# Mutating a minibinder against a Bifidobacterium metallo-endopeptidase

The target is an ImmA/IrrE family metallo-endopeptidase from Bifidobacterium.

Target sequence: MNVTYDDLLREASNSGIRVEECQLQQGLCGFYYEPKHLIVLDETMLDFQKRCTLCHELVHAHNHDQGCSPYGSKAERRARLYTALRLINPHEYAIAERMYGADSYLIACELDVTVQVIEDYKNWLHENVAPPALQHQQGE

Starting binder sequence: NPLLNLPRPQLVYAIMEVLQLVVILQRVLEQEPDEDNNAEVIADFLQTINQLLQANGLTGEERALIEAGRREFEAFVKAYAERQRAKQ

Predicted starting complex, target first:
Amino acid sequence: MNVTYDDLLREASNSGIRVEECQLQQGLCGFYYEPKHLIVLDETMLDFQKRCTLCHELVHAHNHDQGCSPYGSKAERRARLYTALRLINPHEYAIAERMYGADSYLIACELDVTVQVIEDYKNWLHENVAPPALQHQQGE
Amino acid sequence: NPLLNLPRPQLVYAIMEVLQLVVILQRVLEQEPDEDNNAEVIADFLQTINQLLQANGLTGEERALIEAGRREFEAFVKAYAERQRAKQ
Repeated sequence: MNVTYDDLLREASNSGIRVEECQLQQGLCGFYYEPKHLIVLDETMLDFQKRCTLCHELVHAHNHDQGCSPYGSKAERRARLYTALRLINPHEYAIAERMYGADSYLIACELDVTVQVIEDYKNWLHENVAPPALQHQQGE
Repeated sequence: NPLLNLPRPQLVYAIMEVLQLVVILQRVLEQEPDEDNNAEVIADFLQTINQLLQANGLTGEERALIEAGRREFEAFVKAYAERQRAKQ
């Protein structure tokens, strides 16, 4: 069962993390502000974008990433990785890849995630699953 | 100062986040005016604004926007502090 936006909102609530939606400036999807345990999301995003963004900001929140430095390349890479691993079901990804090949846009549409999430998942596969191992994981 | 030498793309994000927080934190603090950590949150945010104003690479226009935001938030803090003192 795939993690829903409502599941992520419940997770935030259960962890004492406040989530606010409001109109943000163009180019800003969301952020986490640690001193107030606050996630802010752009209310104008599409549902799948909100789901991916909330998952991403929850990683920052659970790791207590500081809001006074929104650029922490290690923290951001961690958030992108964990989002991809949490939102991508490997079985569904394999099916979508057989249908659409390497087309990350079509795979993202099929799996209801952003292209960035697919690219991060593919990067994780490349770095952590050797090509021969990936090829022989085909079951039946 | 962790904001001092941010690369340009990251500096732009920091500016946008701080300017949004000026508005959002006023709303949040008004909704929950008696939270024990509010004074600490206010102090931390003012420090963040001041750290951002020290950053290398700000344009004059960006600096002016951040300074206007700081003035707005400081005015809010003054009114907030007066209300809290009156309760006591």

All structures and changes in binding described here are computed predictions, not measurements.

Trial 1. The starting binder, as the current lead, receives Glu35Arg at a loop residue that grazes the target's Lys36. The mutation is predicted to impair binding severely. No reliable model of the complex emerges, so although repulsion from the lysine could play a part, the contacts cannot explain the loss.

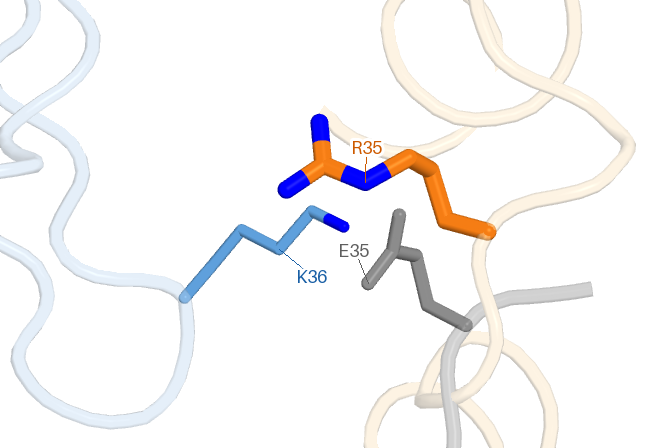
Glu35Arg near the target's Lys36, with the old side chain in gray, the new one in orange and the target residue in blue. In every panel, a dashed line is a polar contact in that particular model; only those that persist from model to model count as bonds in the text.

Trial 2. Leu25Ile changes a helix 1 residue resting against the target's Tyr33 and Lys36, while Val41Phe changes a helix 2 residue touching that same lysine. Together they are predicted to impair binding greatly. The binder cannot be placed with confidence. Either new shape might fit poorly around Lys36, but their effects cannot be separated.

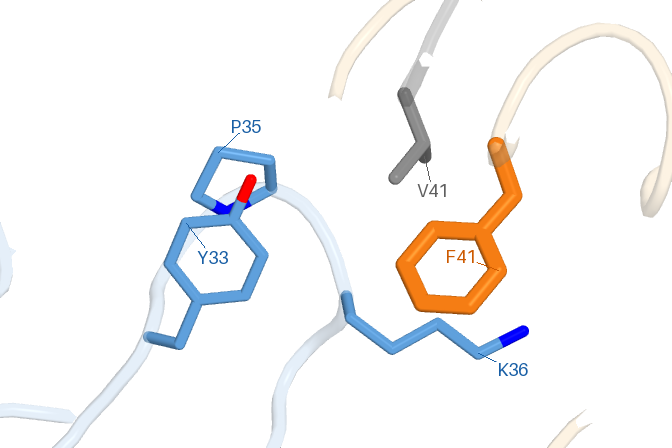
Val41Phe with the target's Tyr33, Pro35 and Lys36.

Trial 3. Leu21Phe is paired with Leu25Ile. In the current lead, Leu21 lies against the target's Phe31 and Tyr33, and Leu25 against its Tyr33 and Lys36. Binding is predicted to be strongly impaired, and the modelled arrangement is uncertain. Leu25Ile is common to this trial and the previous one, but neither tests it alone.

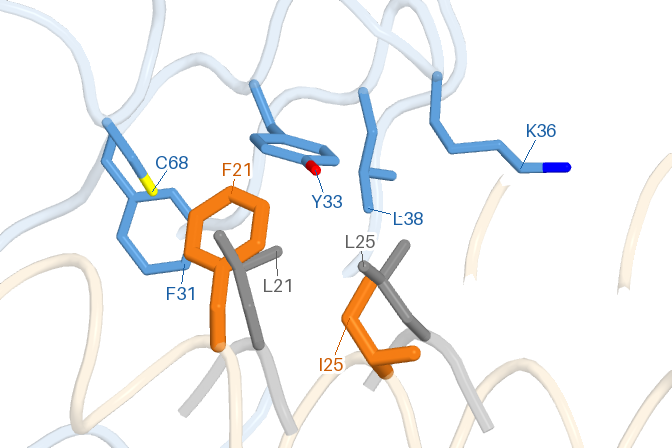
Leu21Phe and Leu25Ile among the target's Phe31, Tyr33, Lys36, Leu38 and Cys68.

Trial 4. Gln10Met replaces a helix 1 glutamine that brushes the target's Pro70. Predicted binding is essentially unchanged, and the mutation is not kept. Methionine does settle against the proline, as suits a nonpolar side chain, but that contact seems to add little.

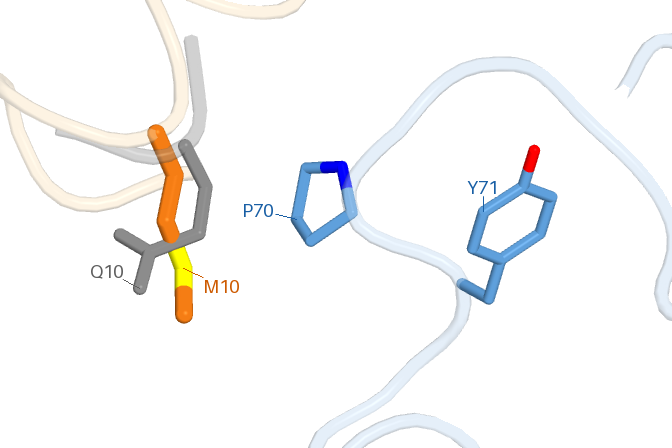
Gln10Met beside the target's Pro70 and Tyr71.

Trial 5. Leu6Asp alters a loop residue with no lasting target contact, and Glu17Asp shortens a helix 1 side chain touching the target's Leu28 and Phe31. The pair is predicted to impair binding. Aspartate may lack the reach needed at position 17, though with two mutations and no dependable structure this remains a guess.

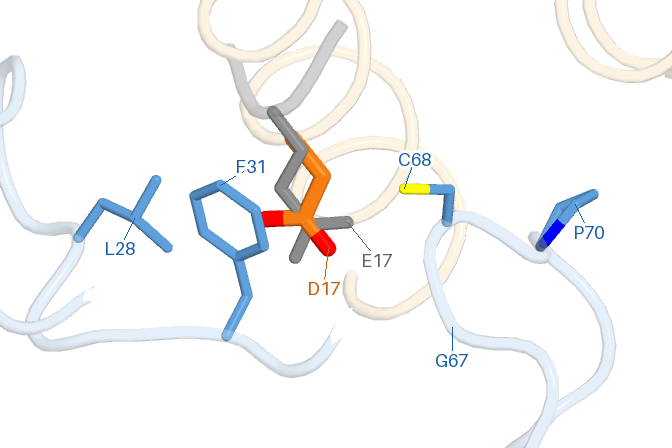
Glu17Asp with the target's Leu28, Phe31, Gly67, Cys68 and Pro70.

Trial 6. Leu65Gln falls on helix 3, where the leucine makes no consistent contact with the target. It is predicted to improve binding, and this variant becomes the current lead. The glutamine also stays clear of the target, although the binder's Val41 gains a contact with the target's Pro35. The effect is presumably indirect, perhaps through how the helices sit together.

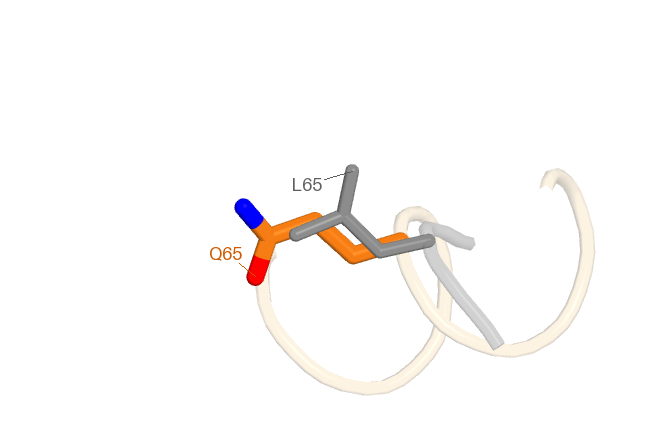
Leu65Gln, with no target residue near enough to be drawn.

Trial 7. Gln20Trp and Val41Phe introduce two aromatic rings. Gln20, on helix 1, touches the target's Leu24 and Phe31, and Val41 touches its Pro35 and Lys36. The combination is predicted to impair binding sharply. No trustworthy bound arrangement is found, possibly because one or both rings are too bulky for the space.

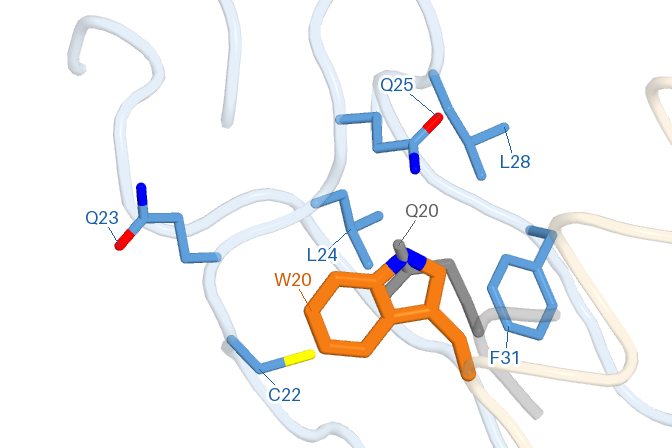
Gln20Trp with the target's Cys22, Gln23, Leu24, Gln25, Leu28 and Phe31.

Trial 8. Tyr13Arg and Gln20Thr both lie on helix 1. Tyr13 only skims the target's Gly27, Leu28 and Ser69, while Gln20 rests on its Leu24 and Phe31. The pair is predicted to improve binding greatly, and both join Leu65Gln in the current lead. Arg13 lies against the target's Leu28 and hydrogen bonds to the backbone of its Gly30, while Thr20 keeps the glutamine's partners. Elsewhere, the binder's Leu25 gains contact with the target's Lys36, while its Glu17, Ile24 and Val41 lose the target's Leu28, Val40 and Pro35, respectively. Arginine may anchor the helix, and compact threonine may suit the nonpolar patch, but neither can be credited alone.

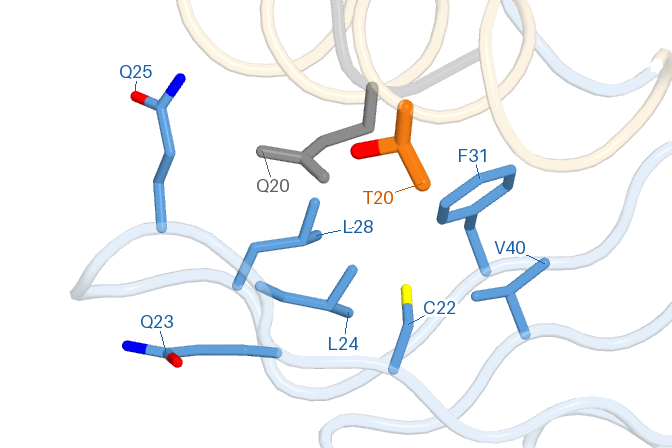
Gln20Thr with nearby target residues, including Leu24, Leu28 and Phe31.

Trial 9. Pro2Gln changes a loop residue lightly touching the target's Pro70, and Leu21Gln changes the leucine set against the target's Phe31 and Tyr33. Binding is predicted to be badly impaired. Both glutamines pack against those same partners, but among other shifts, the binder's Leu25 and Val28 lose the target's Lys36 and Arg18, respectively. A polar amide is plausibly a poor substitute for leucine beside two aromatic rings, though Pro2Gln may contribute.

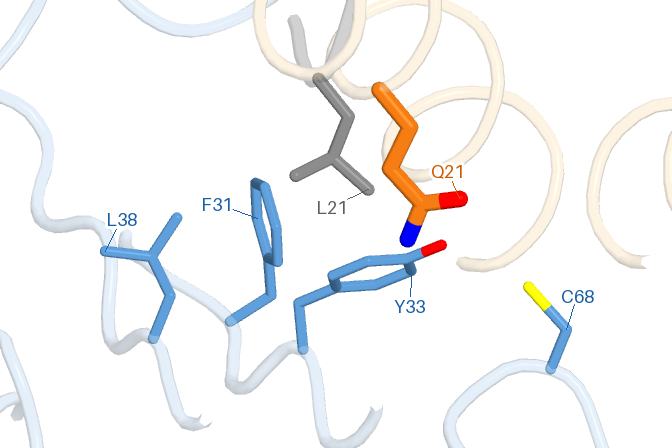
Leu21Gln with the target's Phe31, Tyr33, Leu38 and Cys68.

Trial 10. Glu17Trp replaces a glutamate that now touches the target's Phe31 and Cys68 and hydrogen bonds to the Cys68 backbone. This single mutation is predicted to impair binding severely. Tryptophan spreads across the target's Phe31, Tyr33, Gly67 and Cys68, but the hydrogen bond is gone. Broader contact apparently cannot make up for a well-placed polar group.

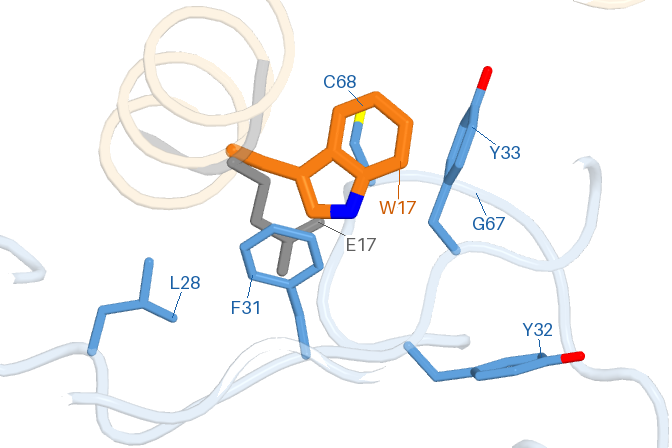
Glu17Trp with nearby target residues, including Phe31, Tyr33, Gly67 and Cys68.

Trial 11. Leu6Glu and Glu32Arg alter two loop residues. Leu6 now leans on the target's Pro70, and Glu32 forms a salt bridge with the target's Arg18. The mutations are predicted to impair binding. Glu6 keeps the proline contact, while Arg32 puts a positive charge next to Arg18. That repulsion is a likely cost, and new bonds from the binder's Glu35 and Asn37 to the target's Lys36 do not appear to compensate.

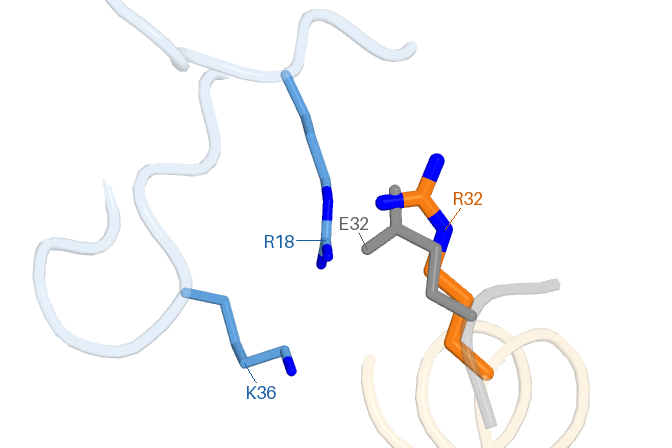
Glu32Arg near the target's Arg18 and Lys36.

Trial 12. Leu3Ser swaps out a loop leucine that sits against the target's Ser69. It is predicted to leave binding about the same, so the current lead stands. Serine makes no steady contact, and the binder's Leu6 also lets go of the target's Pro70, suggesting that this end of the binder contributes little.

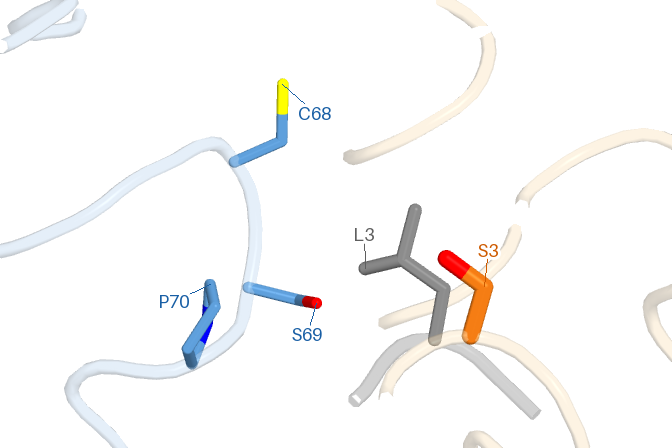
Leu3Ser beside the target's Cys68, Ser69 and Pro70.

Trial 13. Glu17Met and Gln31Tyr replace two helix 1 residues that hydrogen bond to the target, at its Cys68 backbone and its Arg18, respectively. Together they are predicted to impair binding. Met17 still touches the target's Phe31 and Cys68 but forms no hydrogen bond, and Tyr31 merely grazes Arg18. Losing one or both bonds probably outweighs the contacts gained elsewhere with the target's Gln26 and Pro35.

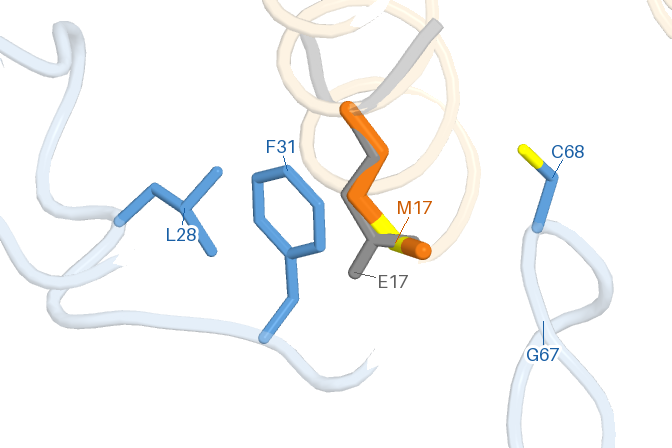
Glu17Met with the target's Leu28, Phe31, Gly67 and Cys68.

Trial 14. Glu17Trp, at the glutamate bonded to the target's Cys68, is combined with Arg27His, at a helix 1 arginine that forms a salt bridge with the target's Glu20. A large impairment of binding is predicted. Trp17 packs as it did before, and His27 only brushes the target's Arg18. The Cys68 bond, the salt bridge and the bond from the binder's Arg13 to the target's Gly30 all disappear, and any of these losses could contribute.

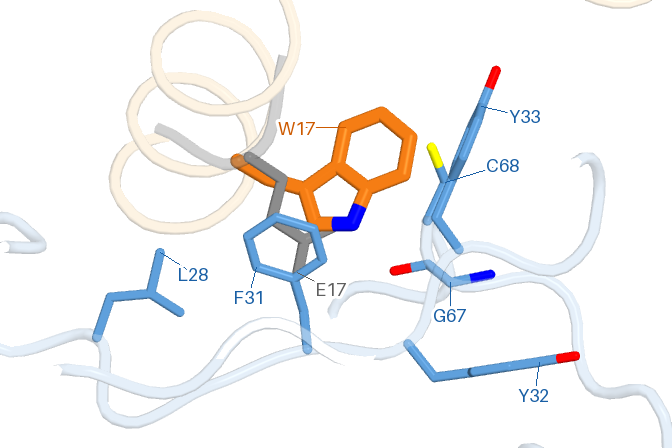
Glu17Trp among the target's Leu28, Phe31, Tyr32, Tyr33, Gly67 and Cys68.

Trial 15. Glu35Arg is tried again, now on the current lead, where Glu35 still only grazes the target's Lys36. This time predicted binding hardly changes, and the mutation is not kept. Arg35 sits near the lysine's like charge at no evident cost. Repulsion alone is therefore unlikely to explain trial 1, and the effect seems to depend on the rest of the binder.

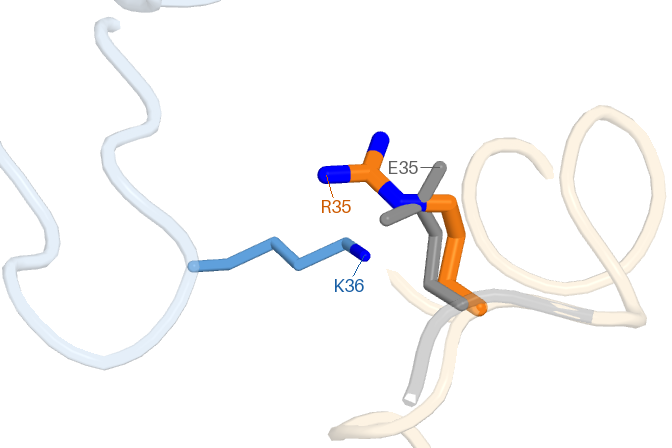
Glu35Arg beside the target's Lys36.

Trial 16. Ile24Val trims a helix 1 residue touching the target's Glu20 and Cys22, and Asp44Glu lengthens a helix 2 residue that just reaches the target's Tyr33 and Pro35. The pair is predicted to improve binding, and both enter the current lead. Val24 keeps only the Glu20 contact, while Glu44 settles against Pro35. Glutamate's extra reach may help, or valine may fit more easily, and the trial cannot distinguish the two.

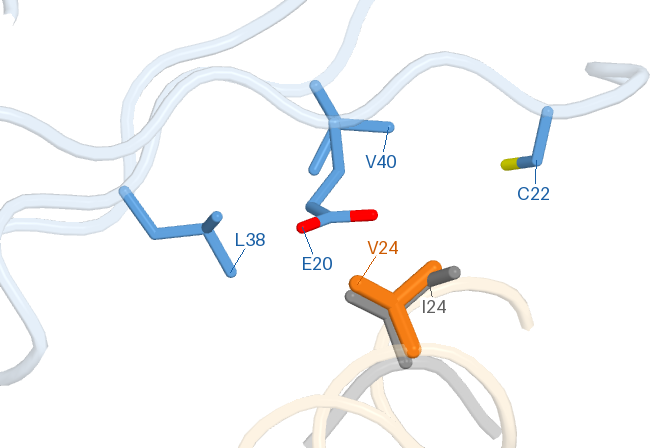
Ile24Val with the target's Glu20, Cys22, Leu38 and Val40.

Trial 17. Glu17Asp and Gln31Met change the residues that hydrogen bond to the target's Cys68 backbone and Arg18. They are predicted to impair binding strongly. Asp17 still touches the target's Phe31 and Cys68, and Met31 skims its Arg18 and Glu20, but both bonds are lost. The binder's Arg27 also loses its salt bridge, and its Val18 and Val28 come away from the target's Cys68 and Glu20, respectively. Aspartate keeps the charge, so length may matter at position 17, although Gln31Met could share the blame.

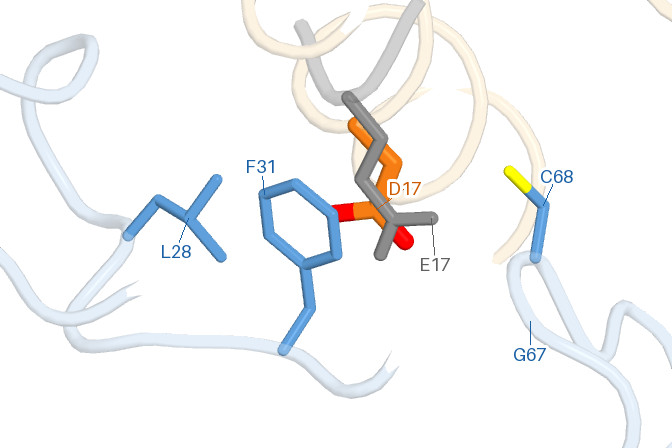
Glu17Asp among the target's Leu28, Phe31, Gly67 and Cys68.

The best design overall comes from trial 16. It carries Tyr13Arg, Gln20Thr, Ile24Val, Asp44Glu and Leu65Gln, has a confidently modelled interface, and is predicted to bind far better than the starting binder.

Final binder sequence: NPLLNLPRPQLVRAIMEVLTLVVVLQRVLEQEPDEDNNAEVIAEFLQTINQLLQANGLTGEERAQIEAGRREFEAFVKAYAERQRAKQ

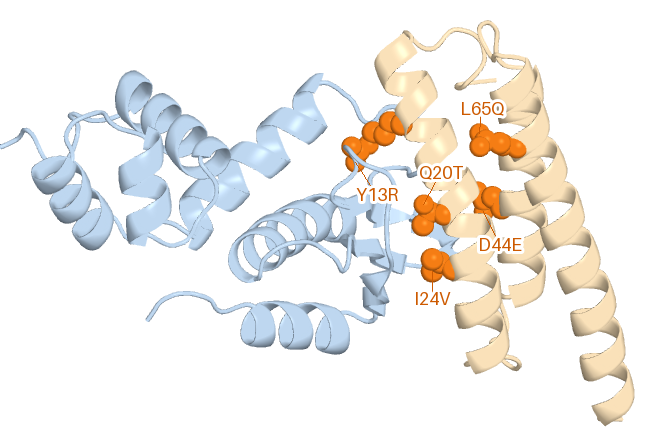
The whole final complex, with the target in pale blue, the binder in pale orange and the side chains that differ from the start as orange spheres.

For this target, the predictions favor a binder whose helix 1 has a largely nonpolar middle held between polar anchors. At one end, Glu17 and Arg13 hydrogen bond to the target's backbone at Cys68 and Gly30. Glutamate at 17 has the strongest support, since every variant replacing it is predicted to bind worse, though only tryptophan is tested alone. In the middle, the models favor compact Thr20 and hydrophobic Leu21 against the target's Leu24, Phe31 and Tyr33, with the binder's Val24 and Leu25 alongside. At the other end, they favor complementary partners: Arg27 for the target's Glu20, and Gln31 and the loop residue Glu32 for its Arg18.

Helix 2 adds support, with Asn38, Val41 and Glu44 around the target's Pro35 and Lys36, and glutamine is favored at binder position 65, away from the interface. Binder positions 3 and 10 look tolerant, while position 35 depends on context. The predictions argue against trading hydrogen bonds for bulk, reversing the charge at 32, making 21 polar, or putting aromatic rings at 20, 21 or 41, though most of these warnings rest on paired mutations.